Nanobody variants against a DUF3768 domain-containing protein

Target, a DUF3768 domain-containing protein from Alphaproteobacteria: MDMTDHTNDSPMPKAQSERIRDLNDRFRRFELSGTHVATPSIINMGPQAVRDIMLAVASFDDFTADNDPYGEHDFGDITYNDQRIFWKIDYYNRDMSAGSEDPANPQLTTRVMTVFLASEY

Starting binder, a 126-residue nanobody (VHH): EVQLLESGGGEVQPGGSLRLSCAASGFTGTFDIMSWYRQAPGKQREWVSTISRSGITYYAESVKGRFTISRDNAKNTLYLQMSSLRAEDTAVYYCAALGLDIDEDEGVRINPKKYWGQGTLVTVKP

The two are predicted to dock like this:
């Protein structure tokens, strides 16, 4: 539901950040096409650890004004076996030659999620 | 061939309860994620709840406190216990399962393989 509107005449459209957030959440949950990658440091933890980490990222919901100030849900951190792990979503154009012109438009955007150790930041 | 078959749908009065099941067949191993989605007539399909292989659960805000997801990995079966049902919970409920394939040849890409059931109808009478 749109969280921004009190007008009586028509519903206000979602802010661009809310549209980006909805796309990022679906992408993180493997509901949209795009590229999901993990660094070699993550891969070296073993295939079960990789699966657990990707599932924790997919289900992450601990967004706050401090860690997600623009409300896009494009970055976060989790802890796995006492290791701090970051994840991020980057927006590219469809041929991956530059950043996306409009991350709220999936027809113009390829999303890439990267999972990596905090020490690799 | 992987198949997911939902069951347990039906008609119920407001405030009532139902338990949905989703049995998987044709898959060797354990799915990494299993989820419930629902689609009310004329609306987009929406996510309801997800459970990981290790048992960590997540819920849409609209169902928190009323629905409980669980799974039996040995039987490859997913459950949704629904309580305090409301008219807005009326929908076809879909089971989804996800396997993650790690492709070392593609620079450590993680490729999801997602499977869907055919749905079971839940009707909460007005």
């Amino acid at each position: 539901m749109d969280m921004t509107d009190h007008t009586n005449d028509s519903p206000m459209p979602k802010a661009q950040s809310e549209r980006i957030r909805d796309l990022n959440d679906r992408f993180r949950r493997f509901e949209l096409s795009g590229t999901h990658v993990a660094t070699p440091s993550i891969i070296n933890m073993g295939p079960q650890a990789v699966r657990d980490i990707m599932l924790a990222v997919a289900s992450f919901d601990d967004f706050t004004a401090d860690n997600d100030p623009y409300g896009e849900h494009d970055f976060g951190d989790i802890t796995y076996n006492d290791q701090r792990i970051f994840w991020k979503i980057d927006y590219y154009n469809r041929d991956m030659s530059a950043g996306s012109e409009d991350p709220a438009n999936p027809q113009l955007t390829t999303r890439v999620m990267t999972v990596f150790l905090a020490s690799e930041y | 061939e992987v198949q997911l078959l939902e069951s347990g749908g039906g008609e119920v009065q407001p405030g009532g309860s139902l338990r949905l099941s989703c049995a998987a067949s044709g898959f060797t191993g354990t799915f990494d994620i299993m989820s419930w989605y629902r689609q009310a007539p004329g609306k987009q399909r929406e996510w309801v709840s997800t459970i990981s292989r290790s048992g960590i659960t997540y819920y849409a805000e609209s169902v928190k406190g009323r629905f409980t997801i669980s799974r039996d990995n040995a039987k490859n079966t997913l459950y949704l216990q629904m309580s305090s049902l409301r008219a807005e919970d009326t929908a076809v409920y879909y089971c989804a399962a996800l396997g993650l394939d790690i492709d070392e040849d593609e620079g450590v890409r993680i490729n999801p393989k997602k499977y869907w059931g055919q749905g079971t109808l839940v009707t909460v009478k007005p």

The site on the target comprises helical residues (R26, R29, P40, I43, Q48, V50, R51, D52, M54, L55, A56 and S59), a strand from T35 to A38, and loop residues F30, E31 and D61. Numbering is sequential along each chain and follows no antibody scheme. All structures and outcomes here are computed, not measured, and real binding may differ.

Variant 1. V108Y and P112A alter CDR3 of the starting design, which cannot be placed reliably on the target. The prediction ranks the pair above the start, and both mutations are kept. Y108 lies against target P40 and I43 and forms a backbone hydrogen bond with A38, while A112 meets target F30. The added nonpolar contact may help seat the loop, although neither mutation can be credited alone.

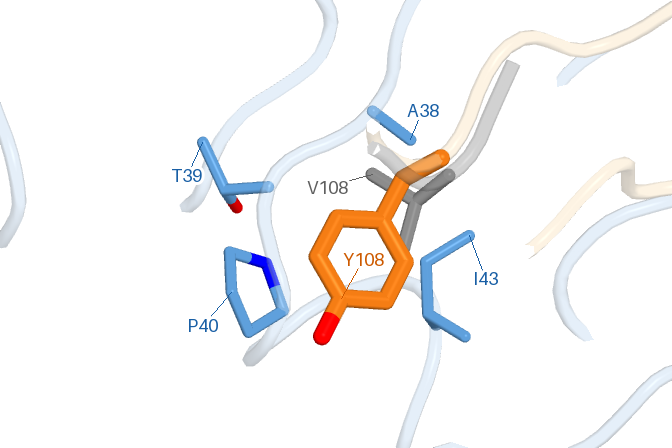
V108Y beside target A38, T39, P40 and I43, with the old side chain in gray, the new one in orange and target residues in blue. Dashes in these pictures mark polar contacts in a single prediction; a bond that most other predictions lack is treated as absent in the text.

Variant 2. Y108F removes the hydroxyl from the ring resting on target P40 and I43. Binding is likely to be comparable, and Y108 stays. F108 keeps the same contacts, including the backbone bond to target A38, though binder L100 loses target M54. The hydroxyl appears dispensable.

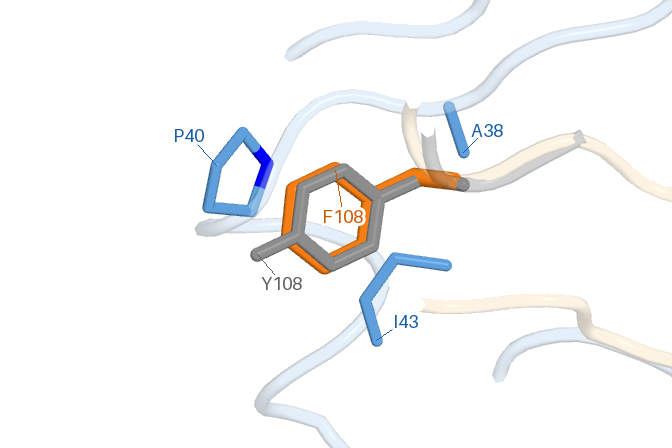
Y108F with target A38, P40 and I43.

Variant 3. R53D reverses the charge of a CDR2 residue that only grazes target Q48. This variant is predicted to bind far better and becomes the best design so far. D53 forms a salt bridge with target R51. The gain probably comes from replacing a positive charge near that arginine with a complementary negative one.

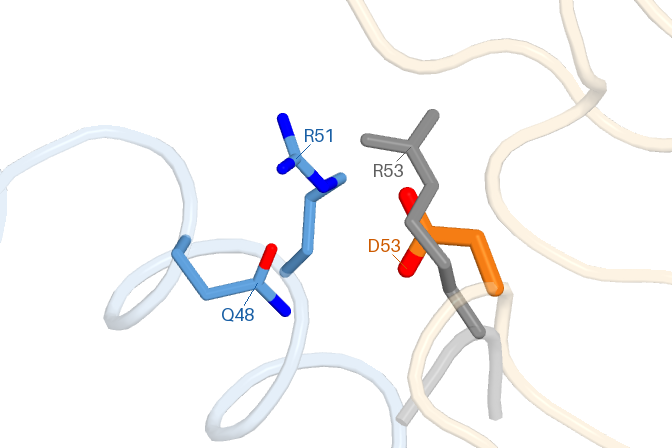
R53D with target Q48 and R51.

Variant 4. D53N neutralizes the partner of target R51, and Y108I replaces the ring on target P40 and I43. Predicted binding is greatly weakened relative to the best design so far, so neither is kept. N53 trades the salt bridge for a hydrogen bond to target Q48. I108 retains the backbone bond and lies along target V37 to P40 but leaves I43, while binder I110 gains target V50. The lost charge pair, the lost ring or both could be responsible.

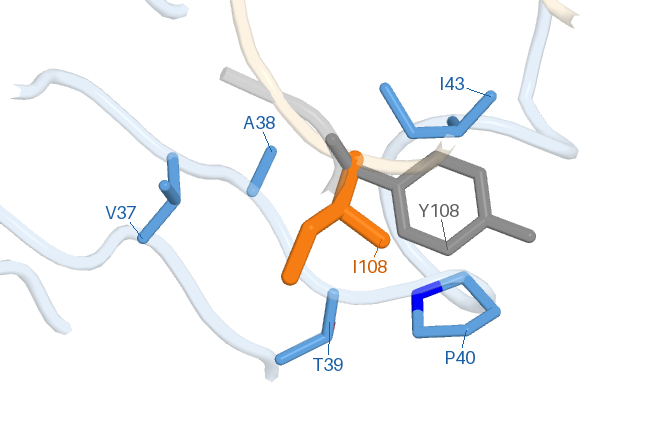
Y108I with target V37, A38, T39, P40 and I43.

Variant 5. L100N and R109P change CDR3, where L100 touches target F30, R51 and M54, and R109 touches target T35. With them, the binder is expected to hold the target far less firmly, and both are dropped. No reliable pose emerges, so the reasons are conjectural. Asparagine may suit the largely nonpolar patch poorly, and proline may distort the backbone that pairs with the target strand.

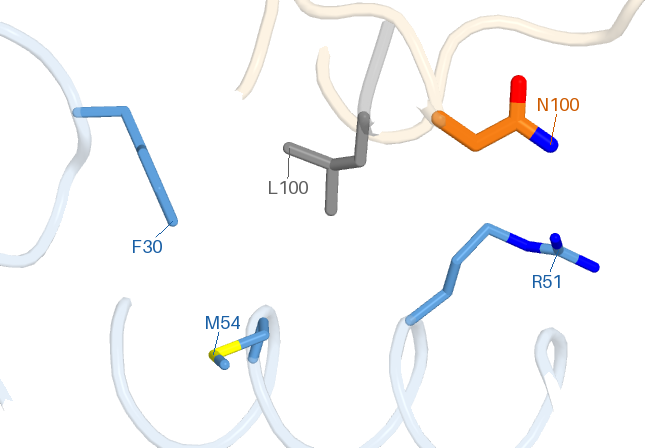
L100N with target F30, R51 and M54.

Variant 6. D53N removes the charge facing target R51, while R109E reverses the charge beside target T35. The prediction places this variant below the best design so far, which stands. N53 again bonds to target Q48, and E109 still touches T35, making the missing salt bridge the likelier cause. The drop is smaller than in variant 4, hinting that isoleucine at 108 is less well tolerated than glutamate at 109.

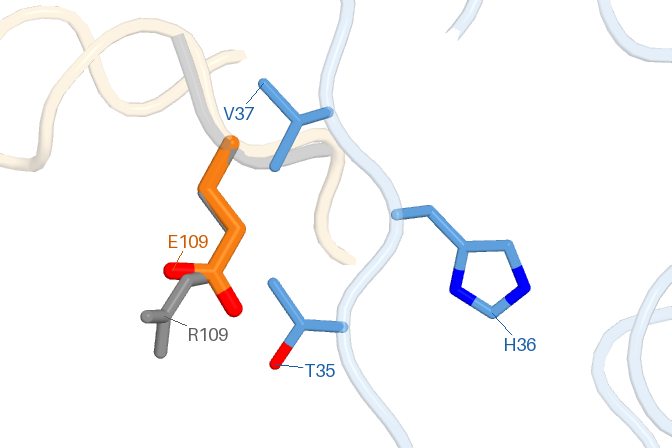
R109E with target T35, H36 and V37.

Variant 7. R109K exchanges one basic residue for another against target T35. Binding is likely to be similar, and R109 is retained. K109 keeps the contact, and binder Y58 gains target A56. The position seems not to require arginine specifically.

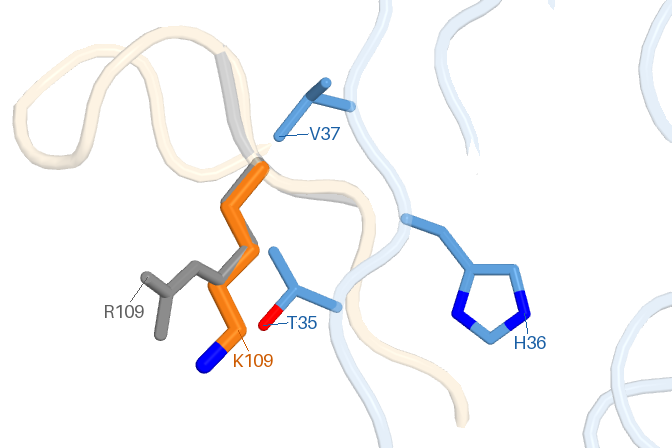
R109K with target T35, H36 and V37.

Variant 8. D53W replaces the partner of target R51, and L100W enlarges the residue on target F30, R51 and M54. The variant is predicted to bind much worse and is set aside. W53 touches and hydrogen-bonds to target Q48, while W100 keeps the leucine's contacts and adds target L55. Binder I56 also gains L55, and I102 loses target I43. The added contacts apparently cannot replace the salt bridge, though bulk at 100 may carry its own cost.

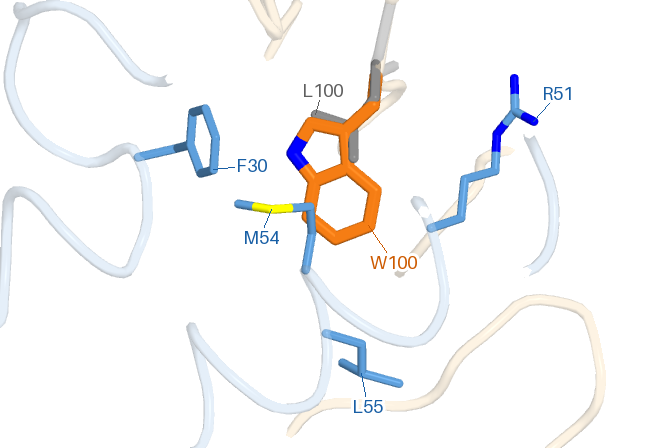
L100W with target F30, R51, M54 and L55.

Variant 9. D53Y alone replaces the aspartate paired with target R51. Modelled binding is sharply reduced, and D53 stays. Y53 rests on target Q48 and makes no salt bridge. Together with the arginine, asparagine and tryptophan results, this suggests that negative charge matters more here than contact with Q48.

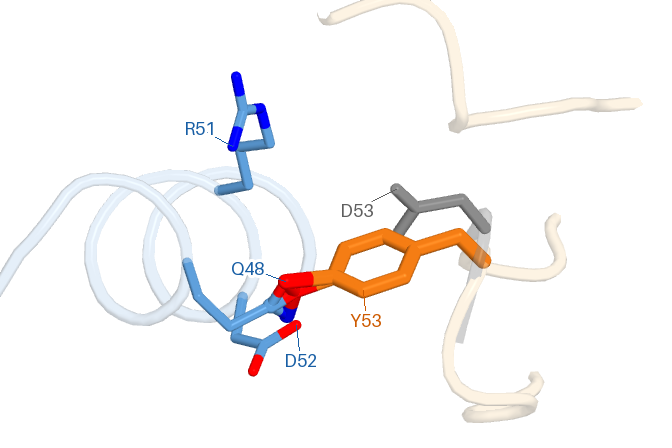
D53Y with target Q48, R51 and D52.

Variant 10. E104F changes a CDR3 residue that just brushes target I43, and I110H changes one that sits on target F30 and M54 and shares a backbone hydrogen bond with H36. With both, the binder is expected to hold far less firmly, and neither is kept. The complex can no longer be modelled with confidence. A polar histidine on the hydrophobic patch is a plausible cause, but E104F cannot be excluded.

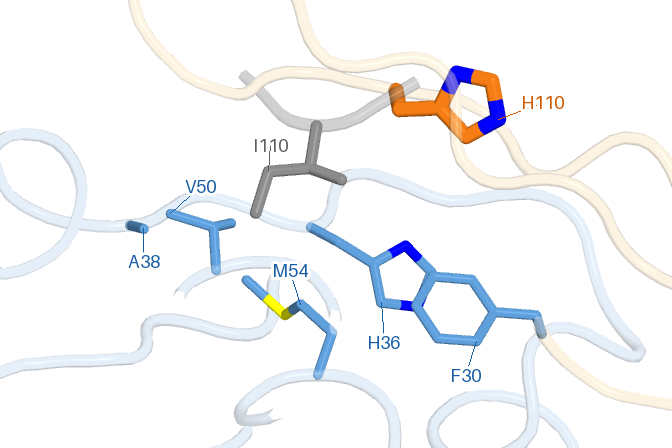
I110H with target F30, H36, A38, V50 and M54.

Variant 11. L98V shortens a CDR3 side chain that touches target F30. The prediction puts it far below the best design so far, so L98 remains. V98 makes no persistent contact, binder I110 also loses F30, and I102 loses target I43. Binder W47, Y58 and E104 gain target S59, A56 and I43, respectively. Leucine's reach seems necessary to keep CDR3 settled around F30.

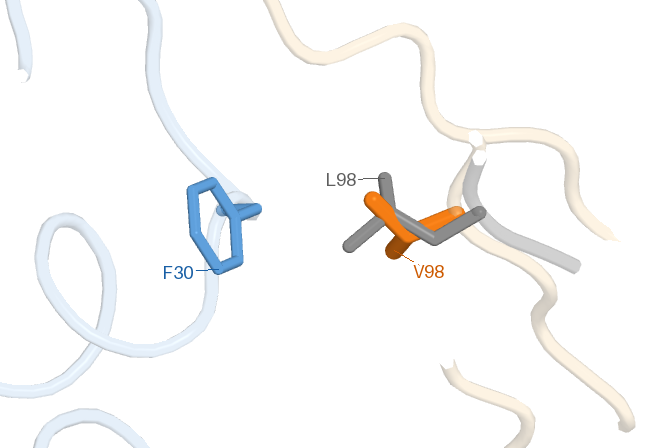
L98V with target F30.

Variant 12. G29S adds a small side chain at a CDR1 position with no lasting target contact. Binding is likely to be about the same, and the mutation is not carried forward. S29 likewise makes no stable contact, which probably explains the neutral result.

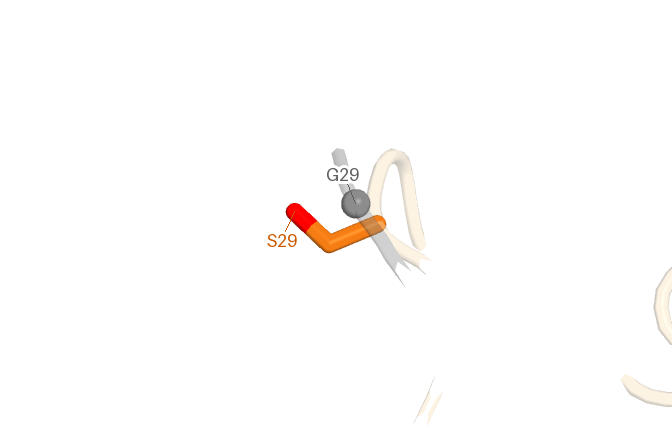
G29S, with no target residue near enough to be drawn.

Variant 13. Y58N replaces a CDR2 ring lying on target L55 and S59. This variant is predicted to bind far worse, and Y58 stays. N58 touches target S59 and D61 and hydrogen-bonds to the S59 backbone, but leaves L55. Among other shifts, binder T50 loses L55 while D32 and S52 gain it, and I102 moves from target I43 to P47. The new polar bond seems a poor substitute for a ring covering the helix.

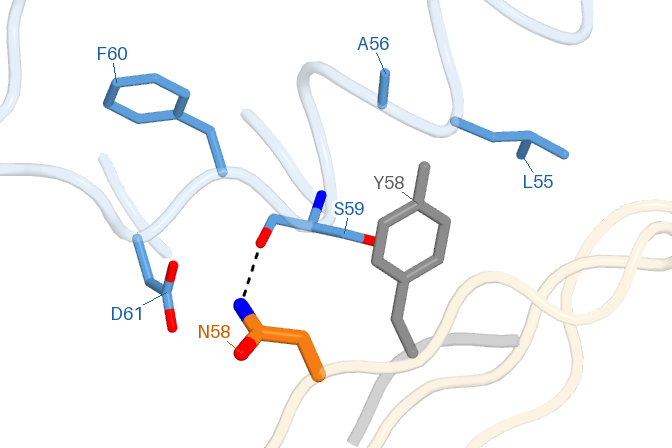
Y58N with target L55, A56, S59, F60 and D61.

Variant 14. T50V changes a CDR2 residue on target L55, and I102Y changes a CDR3 residue on target I43 and V50. Predicted binding is essentially unchanged, and neither is adopted. The new valine still meets L55, whereas Y102 keeps only I43. Binder Y58 gains target A56, and I110 exchanges target M54 for A38. Both positions appear tolerant, unless opposing effects cancel.

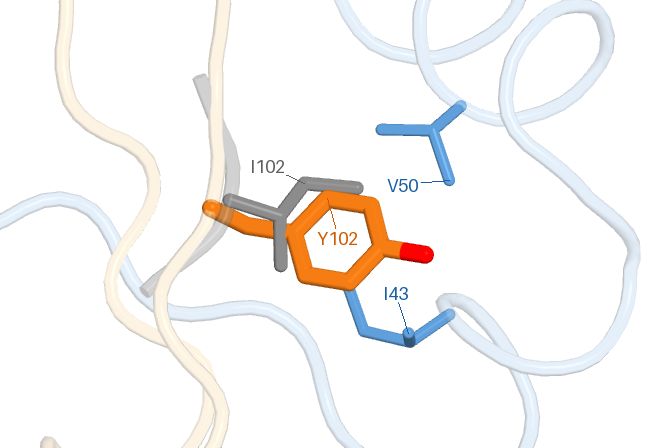
I102Y with target I43 and V50.

Variant 15. L100V shortens the residue on target F30, R51 and M54, and E104R reverses a charge at the edge of target I43. With these, the binder is expected to hold less firmly, and both are dropped. V100 reaches only R51. R104 touches I43 and hydrogen-bonds to target N44, and binder Y58 gains target A56. Lost hydrophobic contact at 100 may outweigh these additions, though the charge reversal could also contribute.

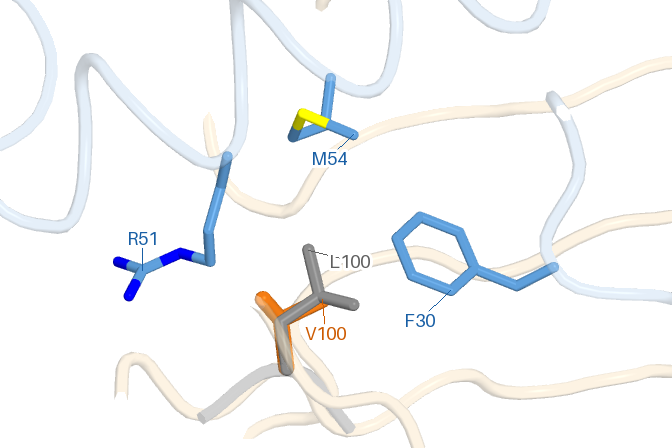
L100V with target F30, R51 and M54.

Variant 16. I102V trims the residue on target I43 and V50, and K114H replaces a CDR3 lysine that skims target R29, F30 and E31. The prediction ranks the pair above the best design so far, and both are kept. H114 lies against target F30 and hydrogen-bonds to its backbone. V102 keeps only I43, and binder L100 loses target R51. Closer engagement of F30 is a plausible reason, but neither mutation is tested alone.

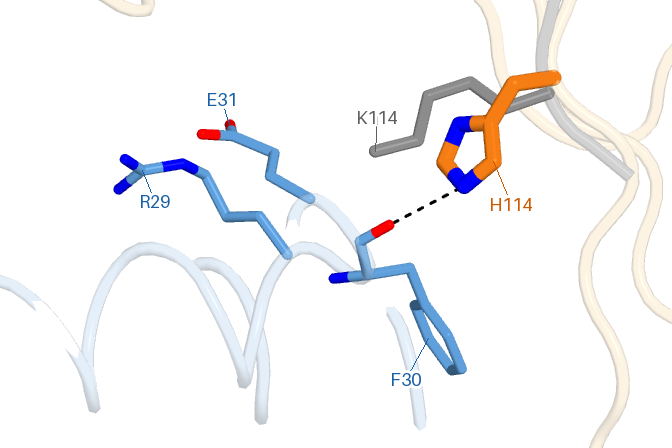
K114H with target R29, F30 and E31.

The best design overall is variant 16, which carries R53D, I102V, V108Y, P112A and K114H. It is predicted to bind far better than the start, with a confidently modelled interface.

Final sequence: EVQLLESGGGEVQPGGSLRLSCAASGFTGTFDIMSWYRQAPGKQREWVSTISDSGITYYAESVKGRFTISRDNAKNTLYLQMSSLRAEDTAVYYCAALGLDVDEDEGYRINAKHYWGQGTLVTVKP

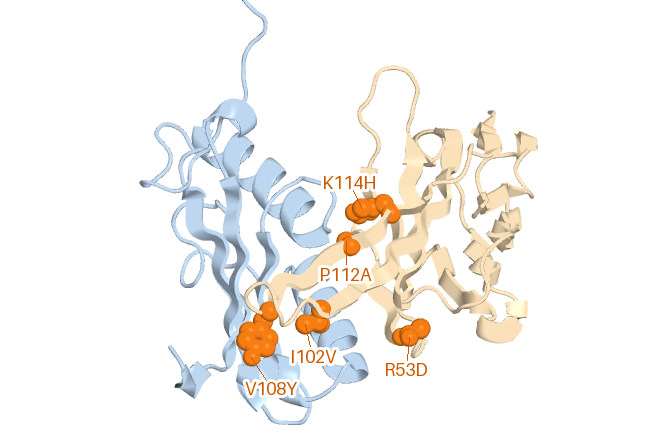
The whole final complex, with the target in pale blue, the binder in pale orange and side chains that differ from the start as orange spheres.

The predictions favor a binder that surrounds target F30 with largely nonpolar CDR3 side chains, here L98, L100, I110 and A112, joined by H114 and its hydrogen bond. The evidence is most direct for leucine at 98. Binder positions 108 and 110 pair through their backbones with target A38 and H36, and either tyrosine or phenylalanine at 108 covers target P40 and I43.

Along the helix bearing target R51 and L55, the predictions favor aspartate at binder position 53, which joins D32 in pairing with R51, and the tyrosine ring at 58 over target L55, A56 and S59. The framework adds a hydrogen bond from Y37 to target E31 and a salt bridge from K64 to target D61, neither tested by mutation. Binder positions 29, 50, 102 and 109 appear to allow some variation.

The changes to avoid, on these predictions, are removing the negative charge at 53, shortening L98 and replacing the ring at 58 with a small polar group. Paired mutations also argue, less directly, against polar residues at 100 or 110, a change of size at 100, isoleucine at 108 and proline at 109. New contacts elsewhere do not make up for losing the salt bridge or the main hydrophobic contacts.